The surface this nanobody covers on its target, a STAS domain-containing protein from an unclassified Streptomyces, is mostly helical. It mixes leucines and a valine with small polar side chains and several arginines.

Target sequence: MSYDQPRIEVLLDQDEVRVVVLSGEFDIDNVEPVREVLTAAARDGVRRVVDVTRLVFADSSLLTTLLASRRDGPLVLAGPVPPQFAQLLRLSSAESVLEIAPTLDDARSFRPSPRRDP

Starting binder sequence: QVQLVESGGGLVQAGGSLRLSCAASRSDFRFPLMGWYRQAPGKQRELVADILNLGFTNYADSVKGRFTIARDNAKNTAYLQMNSLKPEDTAVYYCNALDVRDGGRDLWGQGTQVTVSS

A model of the two together, with the target as the first chain:
Amino acid sequence: MSYDQPRIEVLLDQDEVRVVVLSGEFDIDNVEPVREVLTAAARDGVRRVVDVTRLVFADSSLLTTLLASRRDGPLVLAGPVPPQFAQLLRLSSAESVLEIAPTLDDARSFRPSPRRDP
Amino acid sequence: QVQLVESGGGLVQAGGSLRLSCAASRSDFRFPLMGWYRQAPGKQRELVADILNLGFTNYADSVKGRFTIARDNAKNTAYLQMNSLKPEDTAVYYCNALDVRDGGRDLWGQGTQVTVSS
């Protein structure tokens, strides 16, 4: 079994939450399907959780895909965040703008912030 | 409040060059991700290029090798150097920045027109 092989698993919707599990290594050559499944989830109106606990490596293409996907609706990462990806988040300051829950269960329970009103 | 102000658009002949700038109205904001999108008449808005504050860049296939994105983190300014322009590049170009405040919020400029004549 190769730990480097990229894998995207979309779990069955539960309580209007769709969990996308990312495993292995992601870069520009394999990140497009991540964008596609997240866009589809947003179109379907489900709350979106990305489980990042099994990432071995992620470059800027995955990070920018996750950051950009927030335009389509709320997005929560389920941790613990692996060390390589945690460092990328910290160095980019993305840790401040991505909602990261300590566990999958916490992420499933997360409620997005209310719409900002004047 | 912070605003993004684009400049550098205009009319240029095919094969020519333009340099777009996007400056934030305040330098004390942090933007993990800045980028450029474009929208031509009758088409959907599309990503042109983006850049993380760490310097990692991504480009649309249609502009690779011709466009270069850069940023000056101290000035909260992004630049798009557009070379070898084609009529197909004609569009309104919008600056985008992901603001770290309030848990993350996308800011958009008002847009600058780029017109490439044949």

Residues are numbered sequentially along each chain, not by an antibody convention. At the start, the binder's CDR2 lies against target S60, L63, T64, L91 and S92, CDR1 meets T64, L67 and S93, and CDR3 reaches L67, R70, R71 and V97. All structures and binding effects here are computed predictions, not laboratory measurements. Each mutant is made from the template, the best binder so far, and compared with it.

What does L52R do in CDR2?

It is disfavored by the calculation. Binder L52 rests against target S60, L63 and T64, whereas the mutant cannot be placed reliably. A long, charged side chain probably suits this uncharged patch poorly.

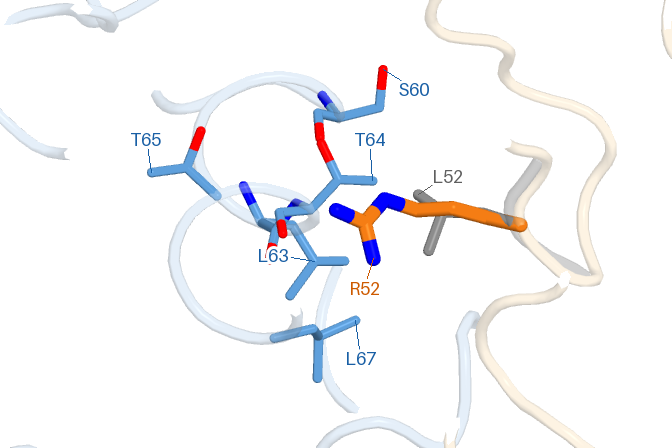
L52R is laid onto the template's pose near target S60, L63 and T64, with the old side chain gray, the new one orange and target residues blue. Throughout, dashed lines are the polar contacts of just the one model drawn; the discussion ignores those that don't recur across predictions.

How does N53Q fare, one position along?

The calculation disfavors it. Binder N53 touches target S92 and hydrogen-bonds to its backbone. Glutamine carries the same amide one carbon farther out, which may spoil that geometry, though there is no dependable model of the mutant to check.

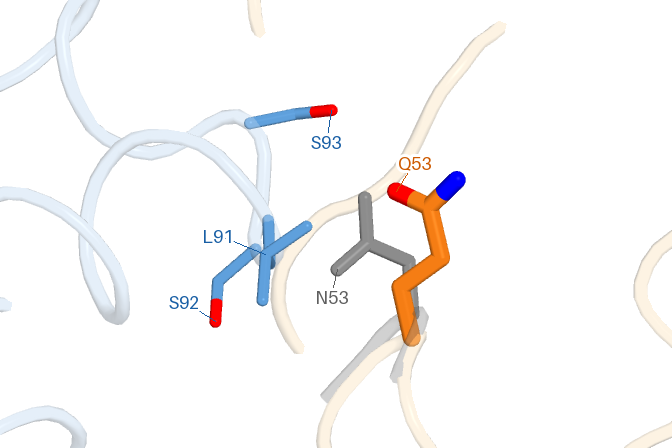
N53Q is shown beside target L91, S92 and S93.

What if L98W and G104E are made together in CDR3?

The pair is disfavored. In the template, L98 contacts target L67 and V97, and the backbone of G104 hydrogen-bonds to target R70. The mutant's placement is uncertain, and either the bulk of tryptophan or the loss of glycine's flexibility could be responsible.

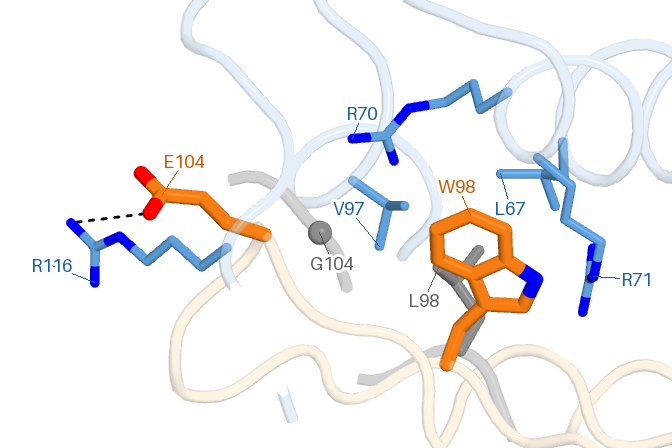
L98W and G104E appear with target L67, R70, R71 and V97.

What comes of an aromatic ring in CDR2, with N53Y?

This mutant is disfavored by the calculation, and no trustworthy bound arrangement emerges. Tyrosine removes the amide that bonds to the backbone of target S92. Taken with N53Q, this suggests that the site prefers a short side chain.

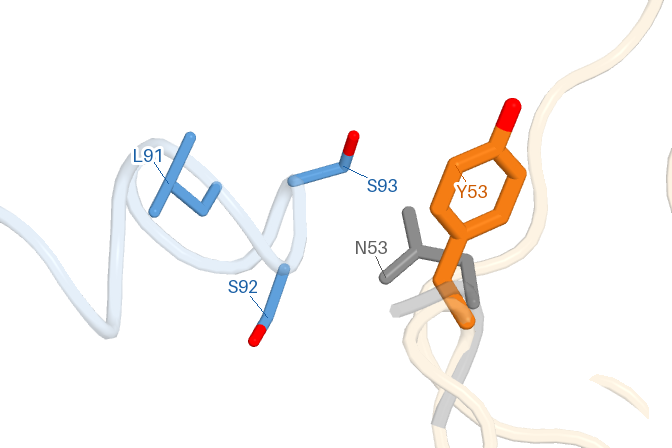
N53Y is drawn with target L91, S92 and S93.

What is the effect of P32V in CDR1?

The calculation favors it, and it becomes the template. Proline sits against target S93, while valine only grazes L67, S92, S93 and V97, and binder V100 loses its contact with target V97. These contacts do not explain the gain; release from proline's backbone constraint is one possibility.

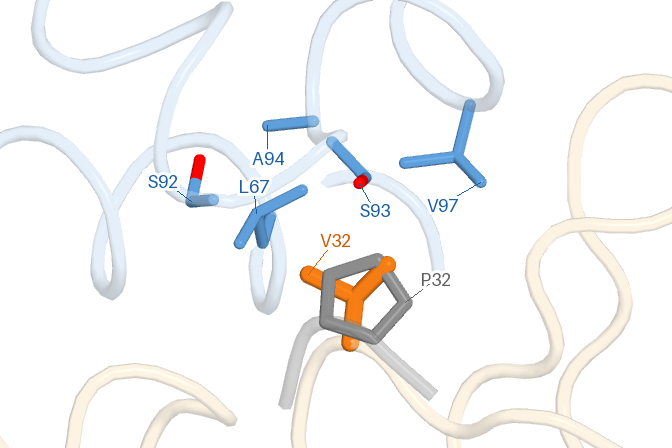
P32V is shown among target L67, S92, S93, A94 and V97.

How do N96M and D106R work together in CDR3?

They are strongly disfavored. In the template both positions touch target R71, N96 with a hydrogen bond and D106 with a salt bridge. The mutant finds no convincing fit, plausibly because it removes both polar partners and brings another positive charge near the arginine.

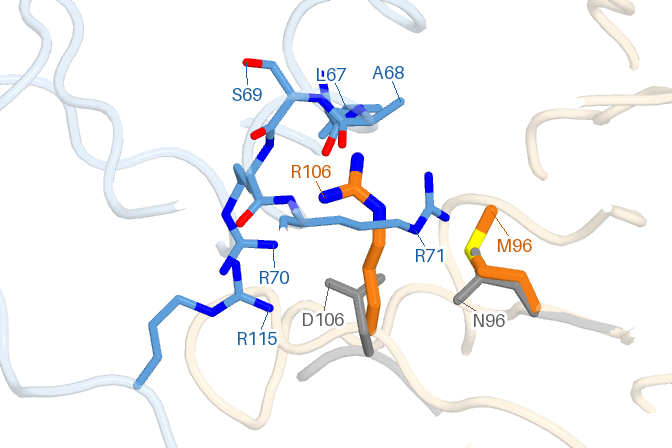
N96M and D106R are laid onto the template's pose near target R70, R71 and R115.

What about N58Q in CDR2 combined with N96D in CDR3?

The calculation strongly favors this pair, and both mutations are carried forward. Binder N58 brushes target I28 and T64, and Q58 brushes only T64. At position 96, a hydrogen bond to target R71 becomes a salt bridge. Binder D50 also gains a bridge to R71, while D106 loses its own. Elsewhere, binder L33 and V100 pick up target A68 and V97 respectively, and binder L98 leaves target L67. Charge pairing around R71 is the likelier explanation, but neither mutation is tested alone.

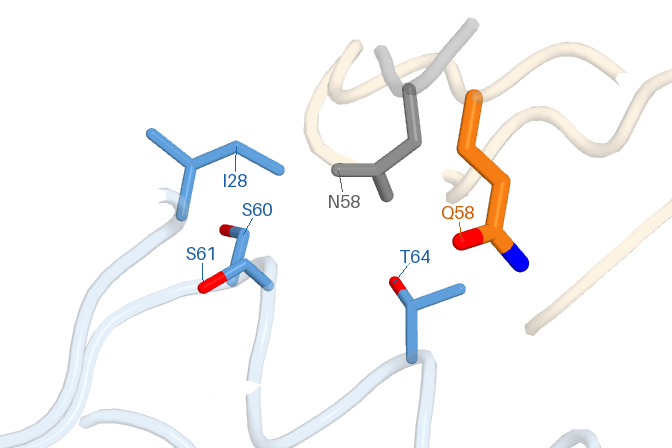
N58Q is shown with target I28, S60, S61 and T64.

Does V32T make a difference in CDR1?

Yes, it is disfavored. In the current template, V32 lies against target S93, A94 and V97. Threonine has a similar shape but loses A94, so a fully nonpolar side chain may fit better. New contacts from binder L98 to target L67 and from the V100 backbone to target S96 do not appear to compensate.

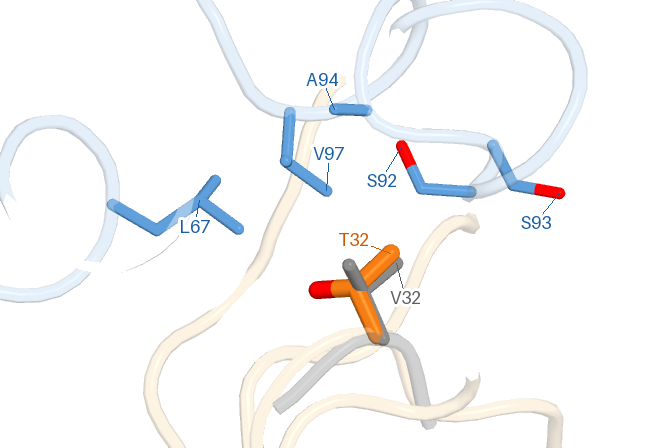
V32T appears beside target S93, A94 and V97.

What happens with F56Q in CDR2?

The calculation disfavors the change. The binder's phenylalanine spans target I28, S60, S61 and T64, while glutamine keeps only the serines. The ring's broad nonpolar face probably covers this patch better than a flexible polar chain.

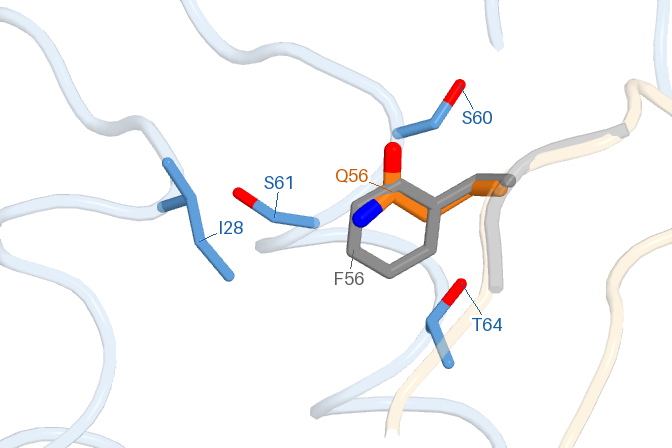
F56Q is drawn against target I28, S60, S61 and T64.

How does a mutant with both L33W and L98W fare?

It is strongly disfavored by the calculation. Binder L33 in CDR1 contacts target L67 and A68, and L98 in CDR3 contacts target R70 and V97. With two tryptophans, the binder has no well-defined position. Crowding is a reasonable guess, although the two effects cannot be separated.

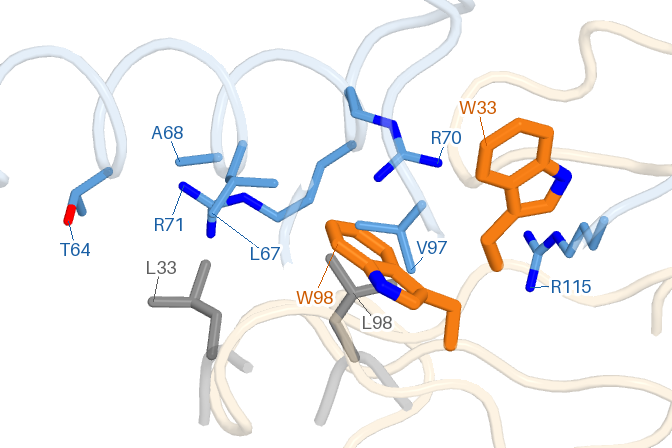
L33W and L98W are shown with target L67, A68, R70 and V97.

What does N53D change in CDR2?

The mutant is disfavored. Aspartate still touches target S92 but loses the hydrogen bond to its backbone, perhaps because it lacks asparagine's donor group. Short length alone thus seems insufficient, even though binder L98 regains target L67 and the G103 and G104 backbones bond to target R70.

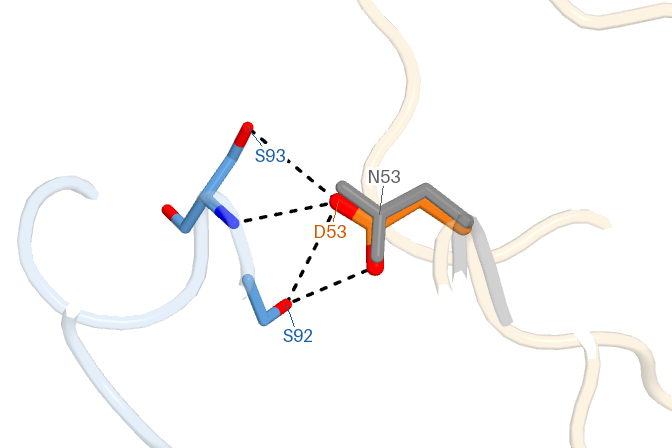
N53D appears next to target S92 and S93.

What follows from D106Y in CDR3?

It is favored by the calculation and joins the template. Binder D106 by now forms a salt bridge with target R115. Tyrosine gives that up, lies against target R70 and R71, and hydrogen-bonds to the backbone of target L67. Binder L98 also recovers L67, and the G104 backbone bonds to R70. Aromatic rings often sit well against arginines, which, with the hydroxyl's capacity for hydrogen bonding, may explain the gain.

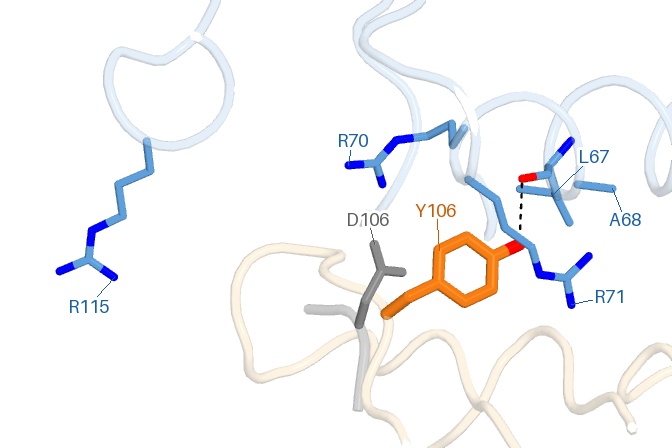
D106Y is shown with target L67, R70, R71 and R115.

And L33F, in CDR1?

The calculation strongly disfavors it. Phenylalanine keeps leucine's contacts with target T64, L67 and A68 and adds R71. Binder Q58 settles against T64, while binder R30 loses its hydrogen bond to target S93. The contacts do not readily explain so large a penalty, though the ring may crowd R71 and its partners.

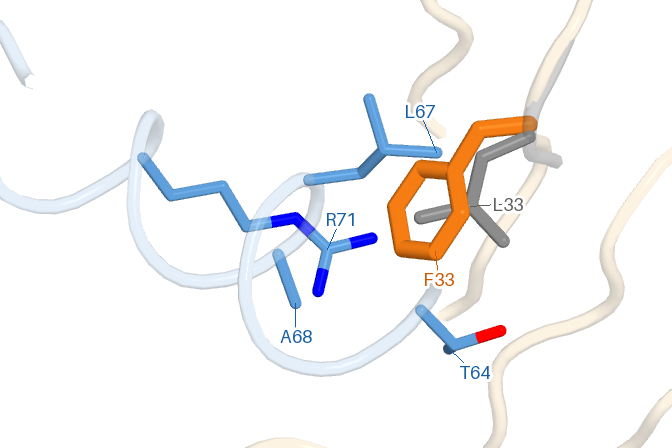
L33F is drawn among target T64, L67, A68 and R71.

What is the result of L54K in CDR2?

It is disfavored. Leucine nestles against target L91 and S92, which lysine hardly reaches. Binder R30, L52 and F56 also lose contact with target S93, S60 and I28 respectively, suggesting that a charge here unsettles the neighboring fit.

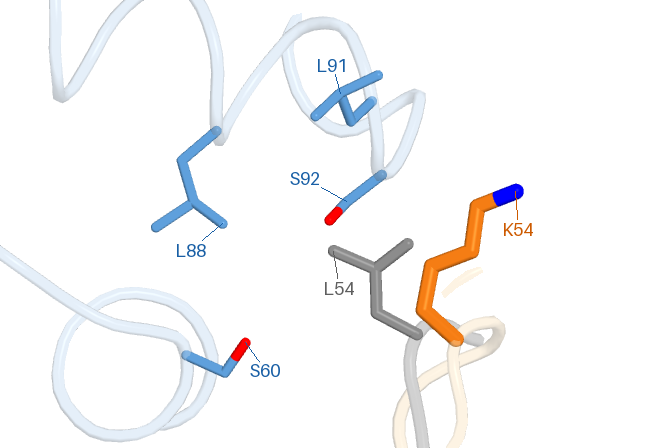
L54K appears with target S60, L88, L91 and S92.

How does L52H turn out in the same loop?

It is strongly disfavored by the calculation. The template's leucine touches target S60 and L63, and the histidine mutant yields no reliable complex. As with arginine, a polar side chain seems a poor replacement at this position.

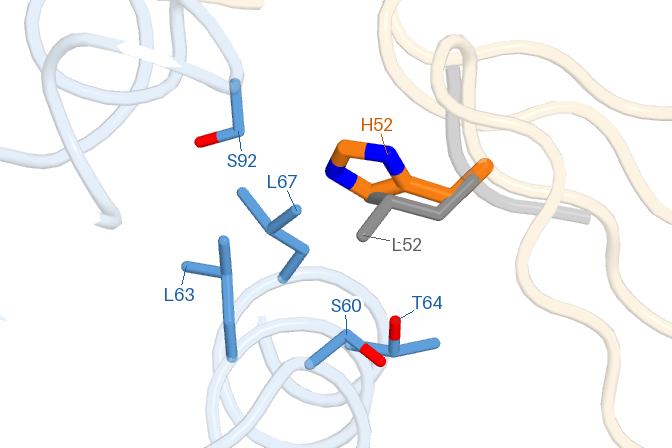
L52H is shown near target S60, L63, T64 and L67.

What does G104K bring to CDR3?

The calculation disfavors it. The backbone hydrogen bond to target R70 survives, and lysine adds a salt bridge to target E99. Binder V100, G103 and W108 gain contacts too, while R30 loses its bond to target S93. The contacts leave the outcome unexplained; the loop may need glycine's freedom.

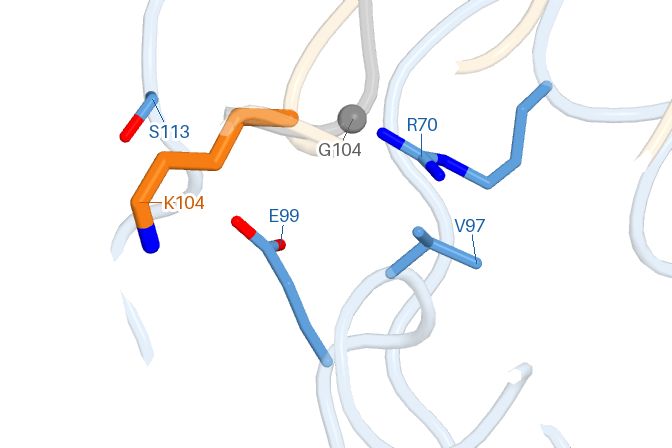
G104K is drawn with target R70, V97, E99 and S113.

What happens when CDR1 takes G35S?

This mutation is disfavored. Glycine scarcely meets target R71, and serine hydrogen-bonds to it. However, binder D50 loses its salt bridge to R71 while gaining contact with target T64, and binder V32 and L52 lose target V97 and S60 respectively. The new bond may displace a more valuable one.

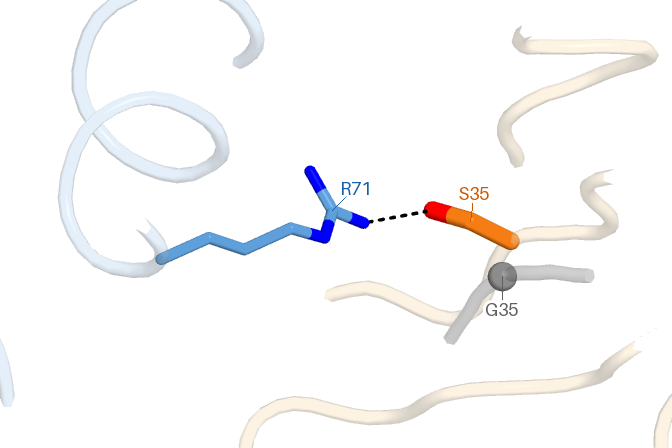
G35S is shown beside target R71.

Which design comes out best overall?

It carries P32V, N58Q, N96D and D106Y. The calculation strongly favors it over the start, and its interface is predicted with confidence.

Final binder sequence: QVQLVESGGGLVQAGGSLRLSCAASRSDFRFVLMGWYRQAPGKQRELVADILNLGFTQYADSVKGRFTIARDNAKNTAYLQMNSLKPEDTAVYYCDALDVRDGGRYLWGQGTQVTVSS

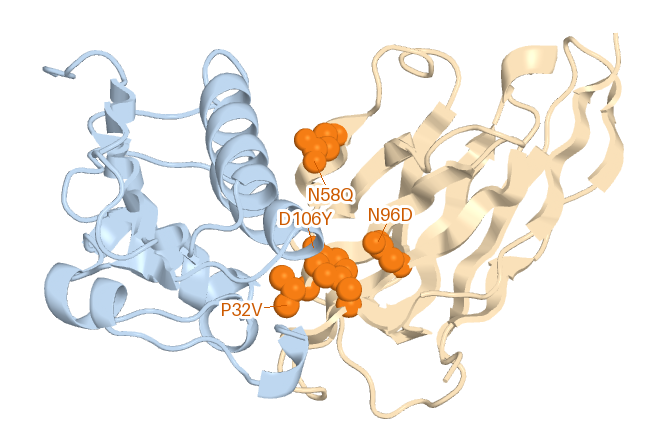
The final complex shows the target in pale blue and the binder in pale orange, with side chains that differ from the start as orange spheres.

What does this target want from a binder?

The predictions favor acidic and aromatic partners around target R71: salt bridges from binder D50 and D96, a hydrogen bond from Y37, and Y106 lying against both R70 and R71. On the uncharged surface they favor nonpolar binder side chains, with valine at 32, leucines at 33, 52, 54 and 98, and phenylalanine at 56. They also favor asparagine at 53 for the backbone of target S92, and glycine at 104 beside target R70. Binder R30 and Q58 hydrogen-bond to target S93 and R35 in the final model, though neither is tested alone.

The predictions argue against polar or charged replacements at binder positions 52, 54 and 56, a large ring at 33, and serine at 35. Tryptophan at 98, methionine at 96 and arginine at 106 are suspect, but appear only in double mutants. Extra contacts alone are a poor guide to predicted binding, especially when they come at the expense of existing ones.